# Tuning a nanobody against an L7Ae-like protein

The starting design is a 123-residue nanobody that meets its target, a ribosome-associated L7Ae-like protein from Clostridiaceae, with all three CDR loops. Every structure and binding effect here is predicted by computer rather than measured.

Target sequence: MPEGDNQRVVGIKQTLKALKKYECKVVYIAKEADKHLVQPIIDLAESKAIEIVYMDTMKELGEFCRIDVGAAAALELK

Starting nanobody, numbered sequentially along the chain: QVQLVESGGGLVQAGGSLRLSCAASGFTSDIFYAGWYRQAPGKEREFVAAIYEIVDKTYYADSVKGRFTISRDNAKNTVYLQMNSLKPEDTAVYYCAVDDEDTDNYRGGLDYWGQGTQVTVSS

Here is the predicted structure of the unmutated complex.
């Protein structure tokens, strides 16, 4: 079971795996991300009625996730 | 060492068919993403088709939808692109690209690319 209000997963693969496995609160997508790499995340989140929040840049999303690099996608668990 | 080797390209008349293969070797983990891209002279590389094993989904560029089919043979570690009803506009170098499950790729992007195979469609 996820702990607390916000347990976060970062990265395209990790986000897609978490969407399949767990109940999810919100998905973050960087607008700069390669559309063809993030499309499965978008499709799955929409099919489960999970909110998608777009951030302008991969740098912004990476900083939000507190990592040293940019990120294309991330997810918060319920 | 990870290697991707495309094959199956060639010269074909408009309306014809080709089947491209991308043999993957040297991977120590399962393939997460496999896709085909193409680049015509003087143009940027463009997306053609992708297969995502984890969600059992395929995706296609609008320009090829209904004509091209991507598939994968996991036993052979090979990705295919069946190209039907070919048009002169499909003329390009076709590249396969893959991403495995073990790569920590926060930014996205594809880590492994083949050297390409030429497809030429004559009118």
């Amino acid at each position: 079971m996820p702990e607390g209000d916000n347990q976060r997963v970062v990265g395209i693969k990790q986000t897609l795996k978490a969407l399949k496995k767990y109940e999810c609160k919100v998905v973050y997508i960087a607008k700069e991300a390669d559309k063809h790499l993030v499309q499965p995340i978008i499709d799955l989140a929409e099919s489960k009625a999970i909110e998608i929040v777009y951030m302008d840049t991969m740098k912004e999303l990476g900083e939000f996730c507190r990592i040293d690099v940019g990120a294309a996608a991330a997810l918060e668990l319920k | 060492q990870v290697q991707l080797v495309e094959s199956g390209g060639g010269l074909v008349q408009a309306g014809g068919s080709l089947r491209l293969s991308c043999a993957a070797s040297g991977f120590t983990s399962d393939i997460f993403y496999a896709g085909w891209y193409r680049q015509a002279p003087g143009k940027e590389r463009e997306f053609v088709a992708a297969i995502y094993e984890i969600v059992d989904k395929t995706y296609y560029a609008d320009s090829v939808k209904g004509r091209f089919t991507i598939s994968r043979d996991n036993a052979k570690n090979t990705v295919y692109l069946q190209m039907n009803s070919l048009k002169p506009e499909d003329t390009a170098v076709y590249y396969c690209a893959v991403d495995d499950e073990d790569t920590d790729n926060y930014r996205g992007g594809l880590d492994y690319w083949g050297q390409g195979t030429q497809v030429t469609v004559s009118s």

In CDR1, Phe32 rests on the target's Lys13 and Leu16, and Tyr33 on its Leu37. In CDR2, Ile54 and Val55 also cover that Leu16, while Tyr52 and Tyr59 lie along the target helix running from His36 to Asp43. CDR3 gathers around the target's Lys13 and sets Tyr106 against its Val10, Ile67, Val69 and Ala71. Each variant is built on, and compared with, the best design so far, called the template.

## Variant 1

Is predicted binding preserved, improved or reduced following F32L + Y59E + D102E?

Reduced, so the template stays. The binder's Leu32 no longer reaches the target's Leu16. Glu59 gives up the tyrosine's contacts with the target's Gln39, Pro40 and Asp43 and hydrogen bonds to its His36 instead. Position 102 stays peripheral. Losing two aromatic rings is a plausible cause, though their effects cannot be separated.

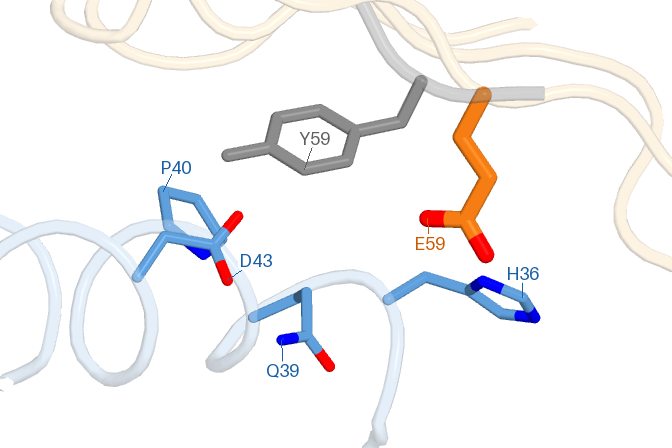
Y59E is shown with the old side chain in gray, the new one in orange, and the target's His36, Gln39, Pro40 and Asp43 in blue. Each close-up shows one of several predicted models, with close polar atoms joined by dashes; the description keeps to bonds found in a majority of the models.

## Variant 2

Does Y52F + E101M + G109R strengthen binding in the prediction?

Yes, and this variant becomes the template. The binder's Phe52 trades hydrogen bonds to the target backbone for nonpolar contact with the target's Leu37, while keeping its Pro40. Met101 lies against the target's Lys17, which the glutamate only grazed, and Arg109 remains marginal. Added hydrophobic contact may explain the gain, but no replacement is tested alone.

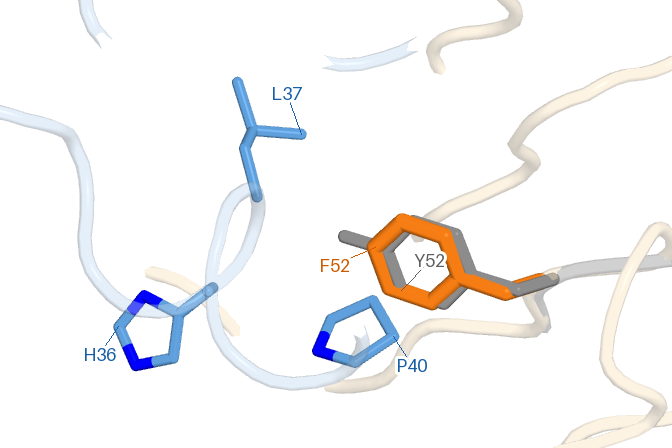
Y52F is shown beside the target's His36, Leu37 and Pro40.

## Variant 3

Which better describes the Y59N + T103V variant as modelled: a stronger binder than the template, or a weaker one?

A much weaker one, and it is dropped. No reliable pose emerges, so the new contacts are unknown. In the template, Tyr59 spans the target's Gln39, Pro40 and Asp43, which asparagine is probably too short to do. Thr103 bonds to the target's Lys13 through its backbone, which valine could in principle match.

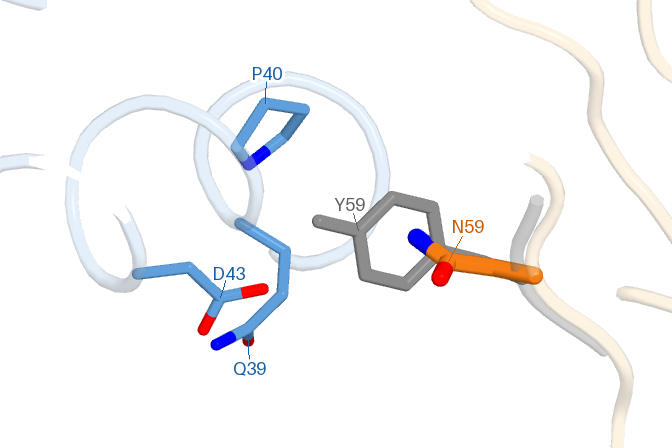
Y59N is shown with the target's Gln39, Pro40 and Asp43.

## Variant 4

Is the Y33S + Y59N + D100G + G108L variant expected to be a stronger binder?

No, it is far weaker, and the template stands. Again the placement is too uncertain to read. The binder gives up the rings that meet the target's Leu37 and Pro40, along with the Asp100 charge that pairs with the target's Lys13. Y59N recurs, which makes it a suspect without proving it responsible.

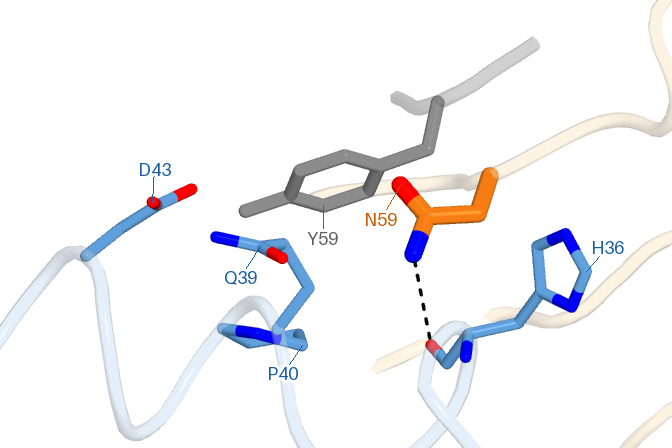
Y59N is shown among the target's His36, Gln39, Pro40 and Asp43.

## Variant 5

Before F32Y + Y33R + N105L + Y106F goes on an order sheet, is it predicted to hurt binding?

Yes, binding suffers, and the variant is set aside. The binder's Tyr32 adds a hydrogen bond to the backbone of the target's Leu37, Arg33 still touches that leucine, and Leu105 finds the target's Val10. However, Phe106 loses the target's Gly11 and Ile67 and the backbone bond to its Ala72, while the binder's Asp99 loses its salt bridge. These losses seem to outweigh the gains.

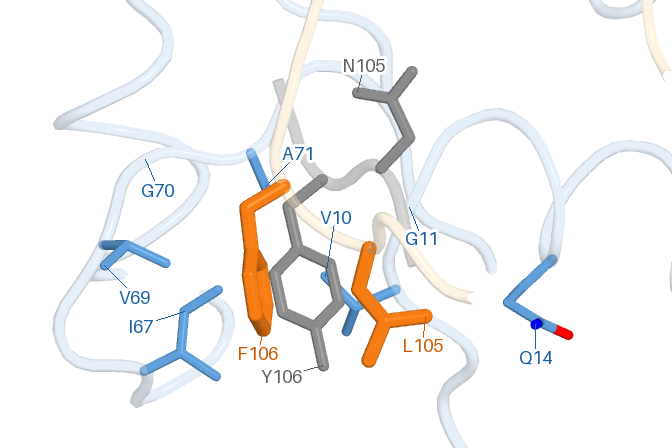
Y106F and N105L are shown near the target's Val10, Gly11, Ile67 and Val69.

## Variant 6

Following V55D + Y106M, how does modelled binding compare with the template's?

It is far worse, so neither replacement is kept. Val55 covers the target's Leu16 and Lys20, whereas Asp55 makes no lasting contact, and the neighboring Ile54 loses packing too. Met106 keeps the backbone bond to the target's Ala72 but leaves its Gly11 and Val69. Two separate nonpolar patches appear to loosen together.

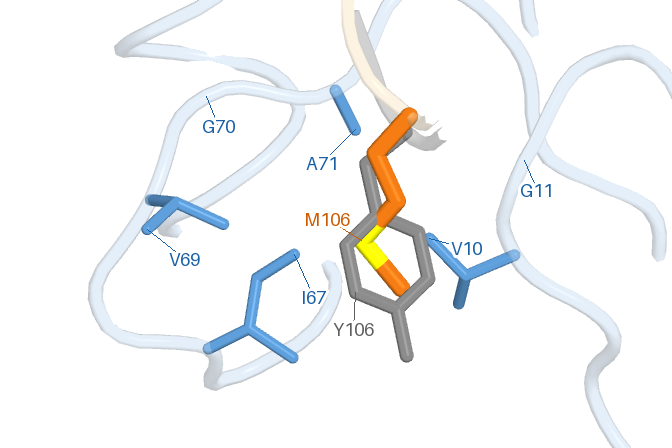
Y106M is shown with the target's Val10, Gly11, Ile67 and Val69.

## Variant 7

Is computed binding preserved, improved or reduced following R107E?

Improved, and this lone replacement enters the template. The binder's Glu107 keeps the arginine's contact with the target's Met58 and also meets its Gly70. No salt bridge appears, so the benefit may come from a better fit against this loop or from broader electrostatics.

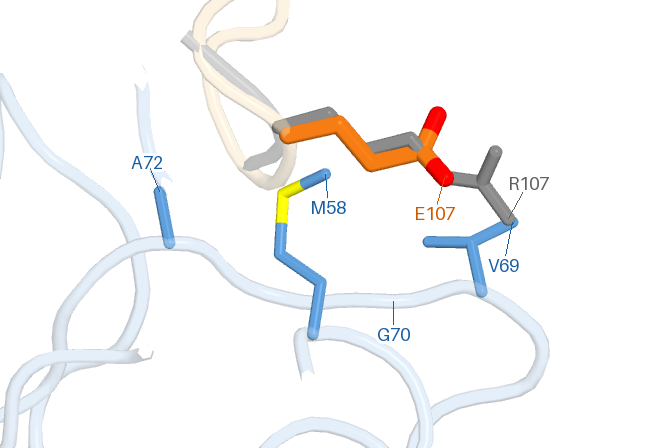
R107E is shown beside the target's Met58 and Gly70.

## Variant 8

Does V55L + D100T + E107Y strengthen predicted binding?

No, binding gets much weaker, and the template is retained. The binder's Leu55 shifts from the target's Lys20 to its Pro40, and Tyr107 from the target's Met58 to its Val69. Thr100 keeps the backbone bond to the target's Lys13. Larger side chains may fit poorly here, and two negative charges are gone, but the contacts hardly explain so large a drop.

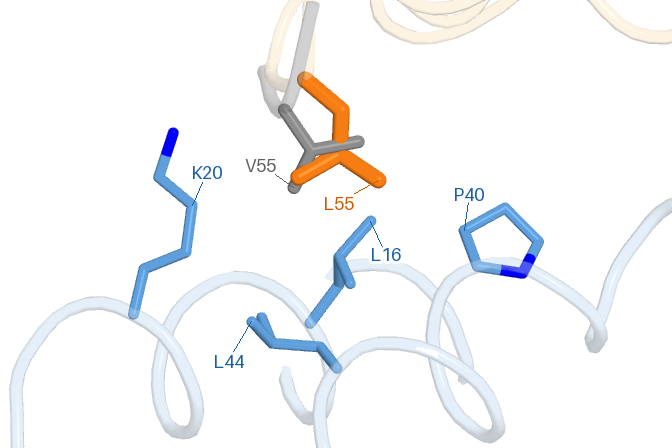
V55L is shown with the target's Leu16, Lys20 and Pro40.

## Variant 9

Is the E53V + D99E + D104P + G108M variant better described as a stronger predicted binder than the template, or a weaker one?

A stronger one, and all four replacements carry forward. The binder's Met108 lies against the target's Ile12 and Leu37, which glycine scarcely reached. Glu99 keeps the salt bridge to the target's Lys13 and also packs against it. Val53 and Pro104 make no persistent contact.

Elsewhere, the binder's Tyr37 engages the target's His36 and Asp102 pairs with the target's Lys17, although the binder's Leu110 loses contact. Filling a hydrophobic gap is a likely contribution, but the credit belongs to the group.

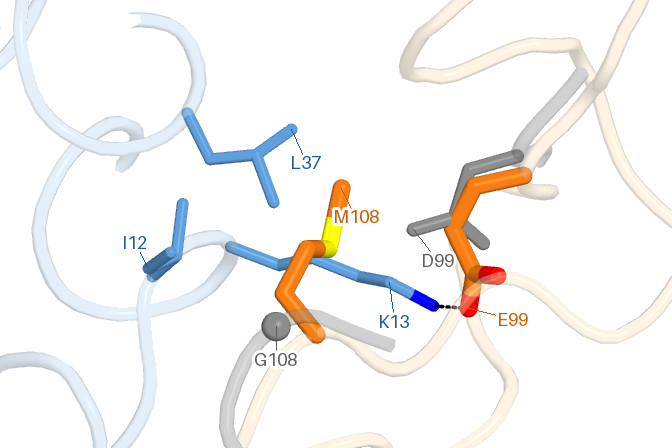
G108M and D99E are shown with the target's Ile12, Lys13 and Leu37.

## Variant 10

Is the Y59F variant a stronger binder in the model?

No, it is weaker, so the binder keeps Tyr59. Phenylalanine still rests on the target's Gln39 and Pro40 but lacks the hydroxyl that bonds to its Asp43. With nothing else replaced, this suggests that the hydrogen bond adds something the ring alone cannot supply.

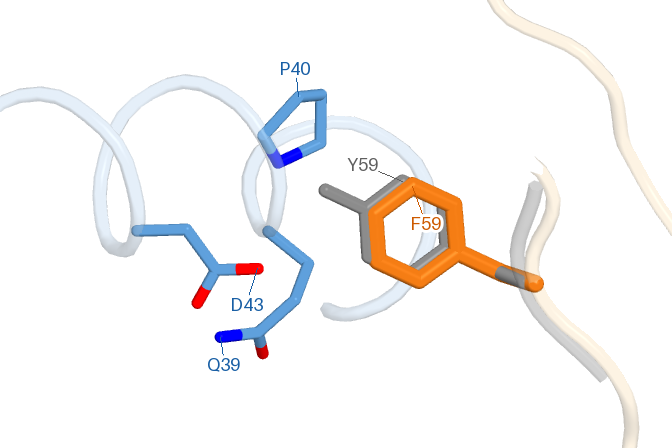
Y59F is shown beside the target's Gln39, Pro40 and Asp43.

## Variant 11

Is F32N + Y59W + D100E + T103G expected to hurt binding?

Yes, badly, and the template is unchanged. The binder's Asn32 loses the target's Ile12 and Leu16. Trp59 still bonds to the target's Asp43 but leaves its Gln39. Glu100 and Gly103 preserve their backbone bonds, while Met101 and Asp102 let go of the target's Lys17. Keeping those hydrogen bonds apparently cannot make up for the other losses.

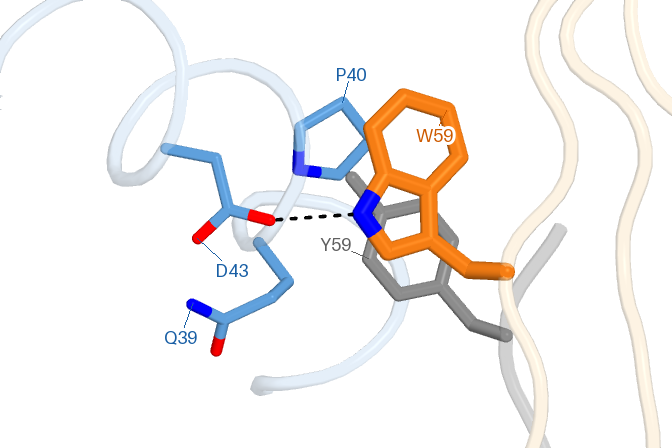
Y59W is shown with the target's Gln39, Pro40 and Asp43.

## Variant 12

Following V55I + P104D + E107D + M108G, how is the binder predicted to compare with the template?

It binds worse and is not adopted. The binder's Ile55 keeps valine's contacts, and Asp104 gains a hydrogen bond to the target's Gln14. But the shorter Asp107 misses the target's Gly70, and Gly108 only brushes its Ile12 and Leu37. The binder's Tyr37 and Asp102 also disengage, though Leu110 regains contact. The result is consistent with longer side chains helping at 107 and 108.

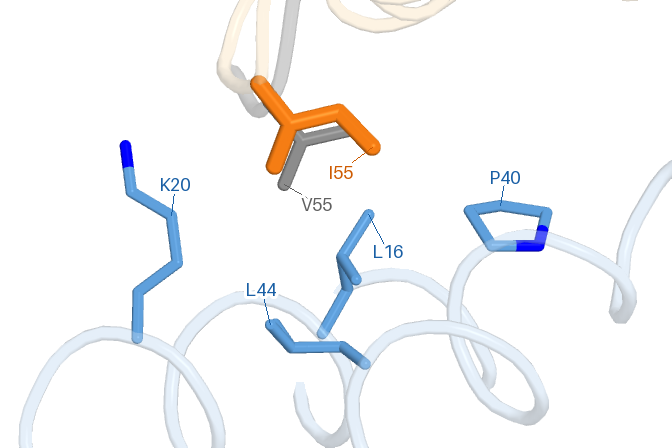
V55I is shown beside the target's Leu16 and Lys20.

## Variant 13

Is modelled binding preserved, improved or reduced following A34M + D102R?

Improved, giving a new template. Neither new side chain holds a steady contact with the target, and the salt bridge from the binder's position 102 to the target's Lys17 disappears. The binder's Met101 and Met108 do gain contact with the target's Lys13, so CDR3 may settle differently. The direct contacts leave the gain unexplained.

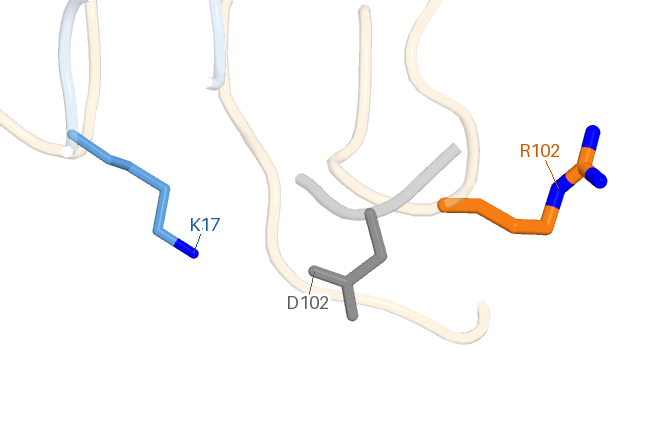
D102R is shown with the target's Lys17.

## Variant 14

Does F52V + Y59R + Y106E + E107R strengthen computed binding?

No, it weakens binding greatly, and the template holds. The complex has no dependable pose. The binder loses three aromatic rings that cover the target's Leu37, Pro40 and the patch around its Val10, and the favorable replacement at 107 is reversed. Any of these could contribute.

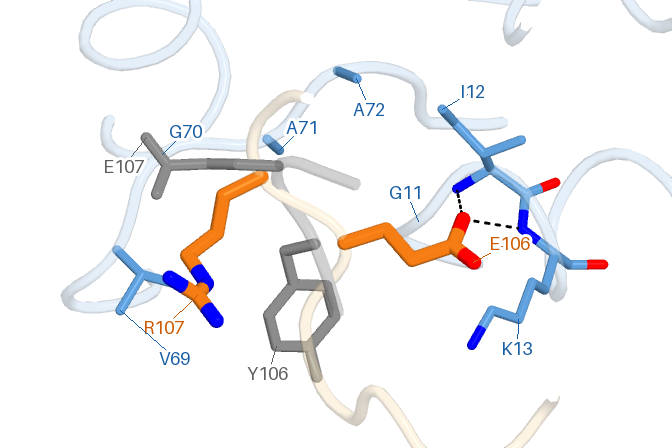
Y106E and E107R are shown near the target's Gly11 to Lys13 and Val69 to Ala72.

## Variant 15

Which better describes the N105D + Y106L variant in the prediction: stronger than the template, or weaker?

Much weaker, and it is discarded. The binder's Asp105 gains packing and hydrogen bonds to the backbone of the target's Ile12 and Lys13. Leu106 keeps the backbone bond to the target's Ala72 but loses its Ile67 and Ala71. Reduced coverage at 106 may be responsible, as may the cost of tucking a charge into the interface at 105.

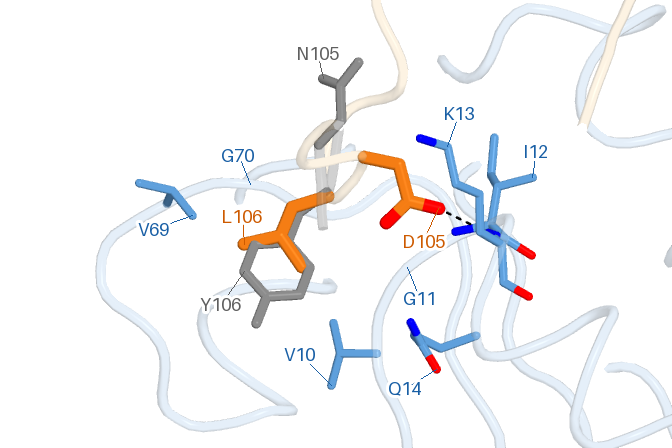
Y106L and N105D are shown with the target's Val10, Gly11, Ile12, Lys13 and Val69.

## Variant 16

Is the F32D + E99D + M101D + T103G variant predicted to be a stronger binder?

No, it is weaker, and the template remains. The binder's Asp32 and Asp101 form salt bridges with the target's Lys13 and Lys17, respectively, while Asp99 and Gly103 keep the existing contacts. Yet position 32 loses the target's Ile12 and Leu16, and position 101 loses its packing on both lysines. Exposed charge pairs seem a poor exchange for nonpolar contact.

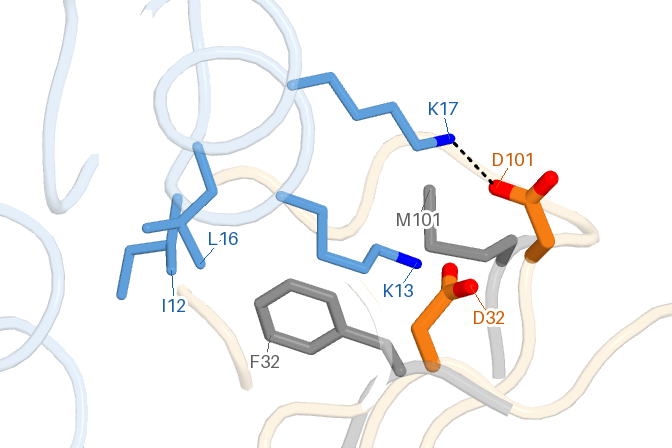
F32D and M101D are shown with the target's Ile12, Lys13, Leu16 and Lys17.

## The final design

The best design overall is variant 13, which carries A34M + Y52F + E53V + D99E + E101M + D102R + D104P + R107E + G108M + G109R. It is predicted to bind far better than the start, with a confidently modelled interface.

Final sequence: QVQLVESGGGLVQAGGSLRLSCAASGFTSDIFYMGWYRQAPGKEREFVAAIFVIVDKTYYADSVKGRFTISRDNAKNTVYLQMNSLKPEDTAVYYCAVEDMRTPNYEMRLDYWGQGTQVTVSS

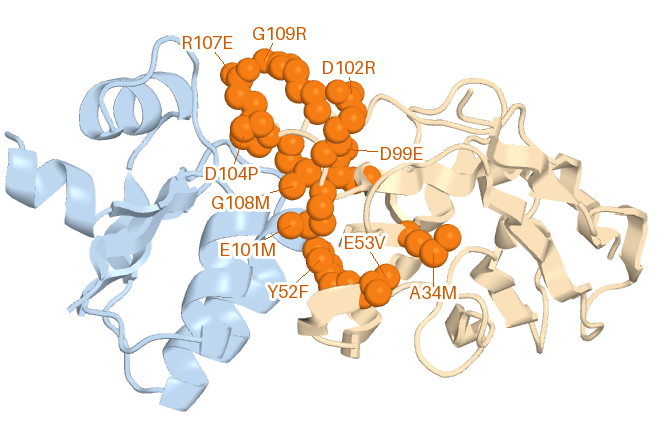
The final complex is shown with the target in pale blue, the binder in pale orange, and side chains that differ from the start as orange spheres.

## What this target wants

The predictions favor broad nonpolar coverage with well-placed polar contacts. On the binder, Tyr59 suits the target's Gln39, Pro40 and Asp43 by offering both a ring and a hydroxyl. Tyr106 covers the patch around the target's Val10, Ile67 and Val69. Phe32, Ile54 and Val55 share the target's Leu16, while Tyr33, Phe52 and Met108 meet its Leu37.

The target's Lys13 pairs with an acidic side chain at binder position 99 and with the backbone at 100 and 103, and the binder's Met101 lies along both Lys13 and Lys17 of the target. At binder position 107, glutamate is favored over arginine. Only that preference and tyrosine over phenylalanine at 59 rest on single replacements.

The predictions discourage replacing the binder's Phe32, Val55, Tyr59 or Tyr106, since every variant that does so fares worse, although nearly all carry other changes too. They also warn against giving up hydrophobic contact just to gain a salt bridge or hydrogen bond.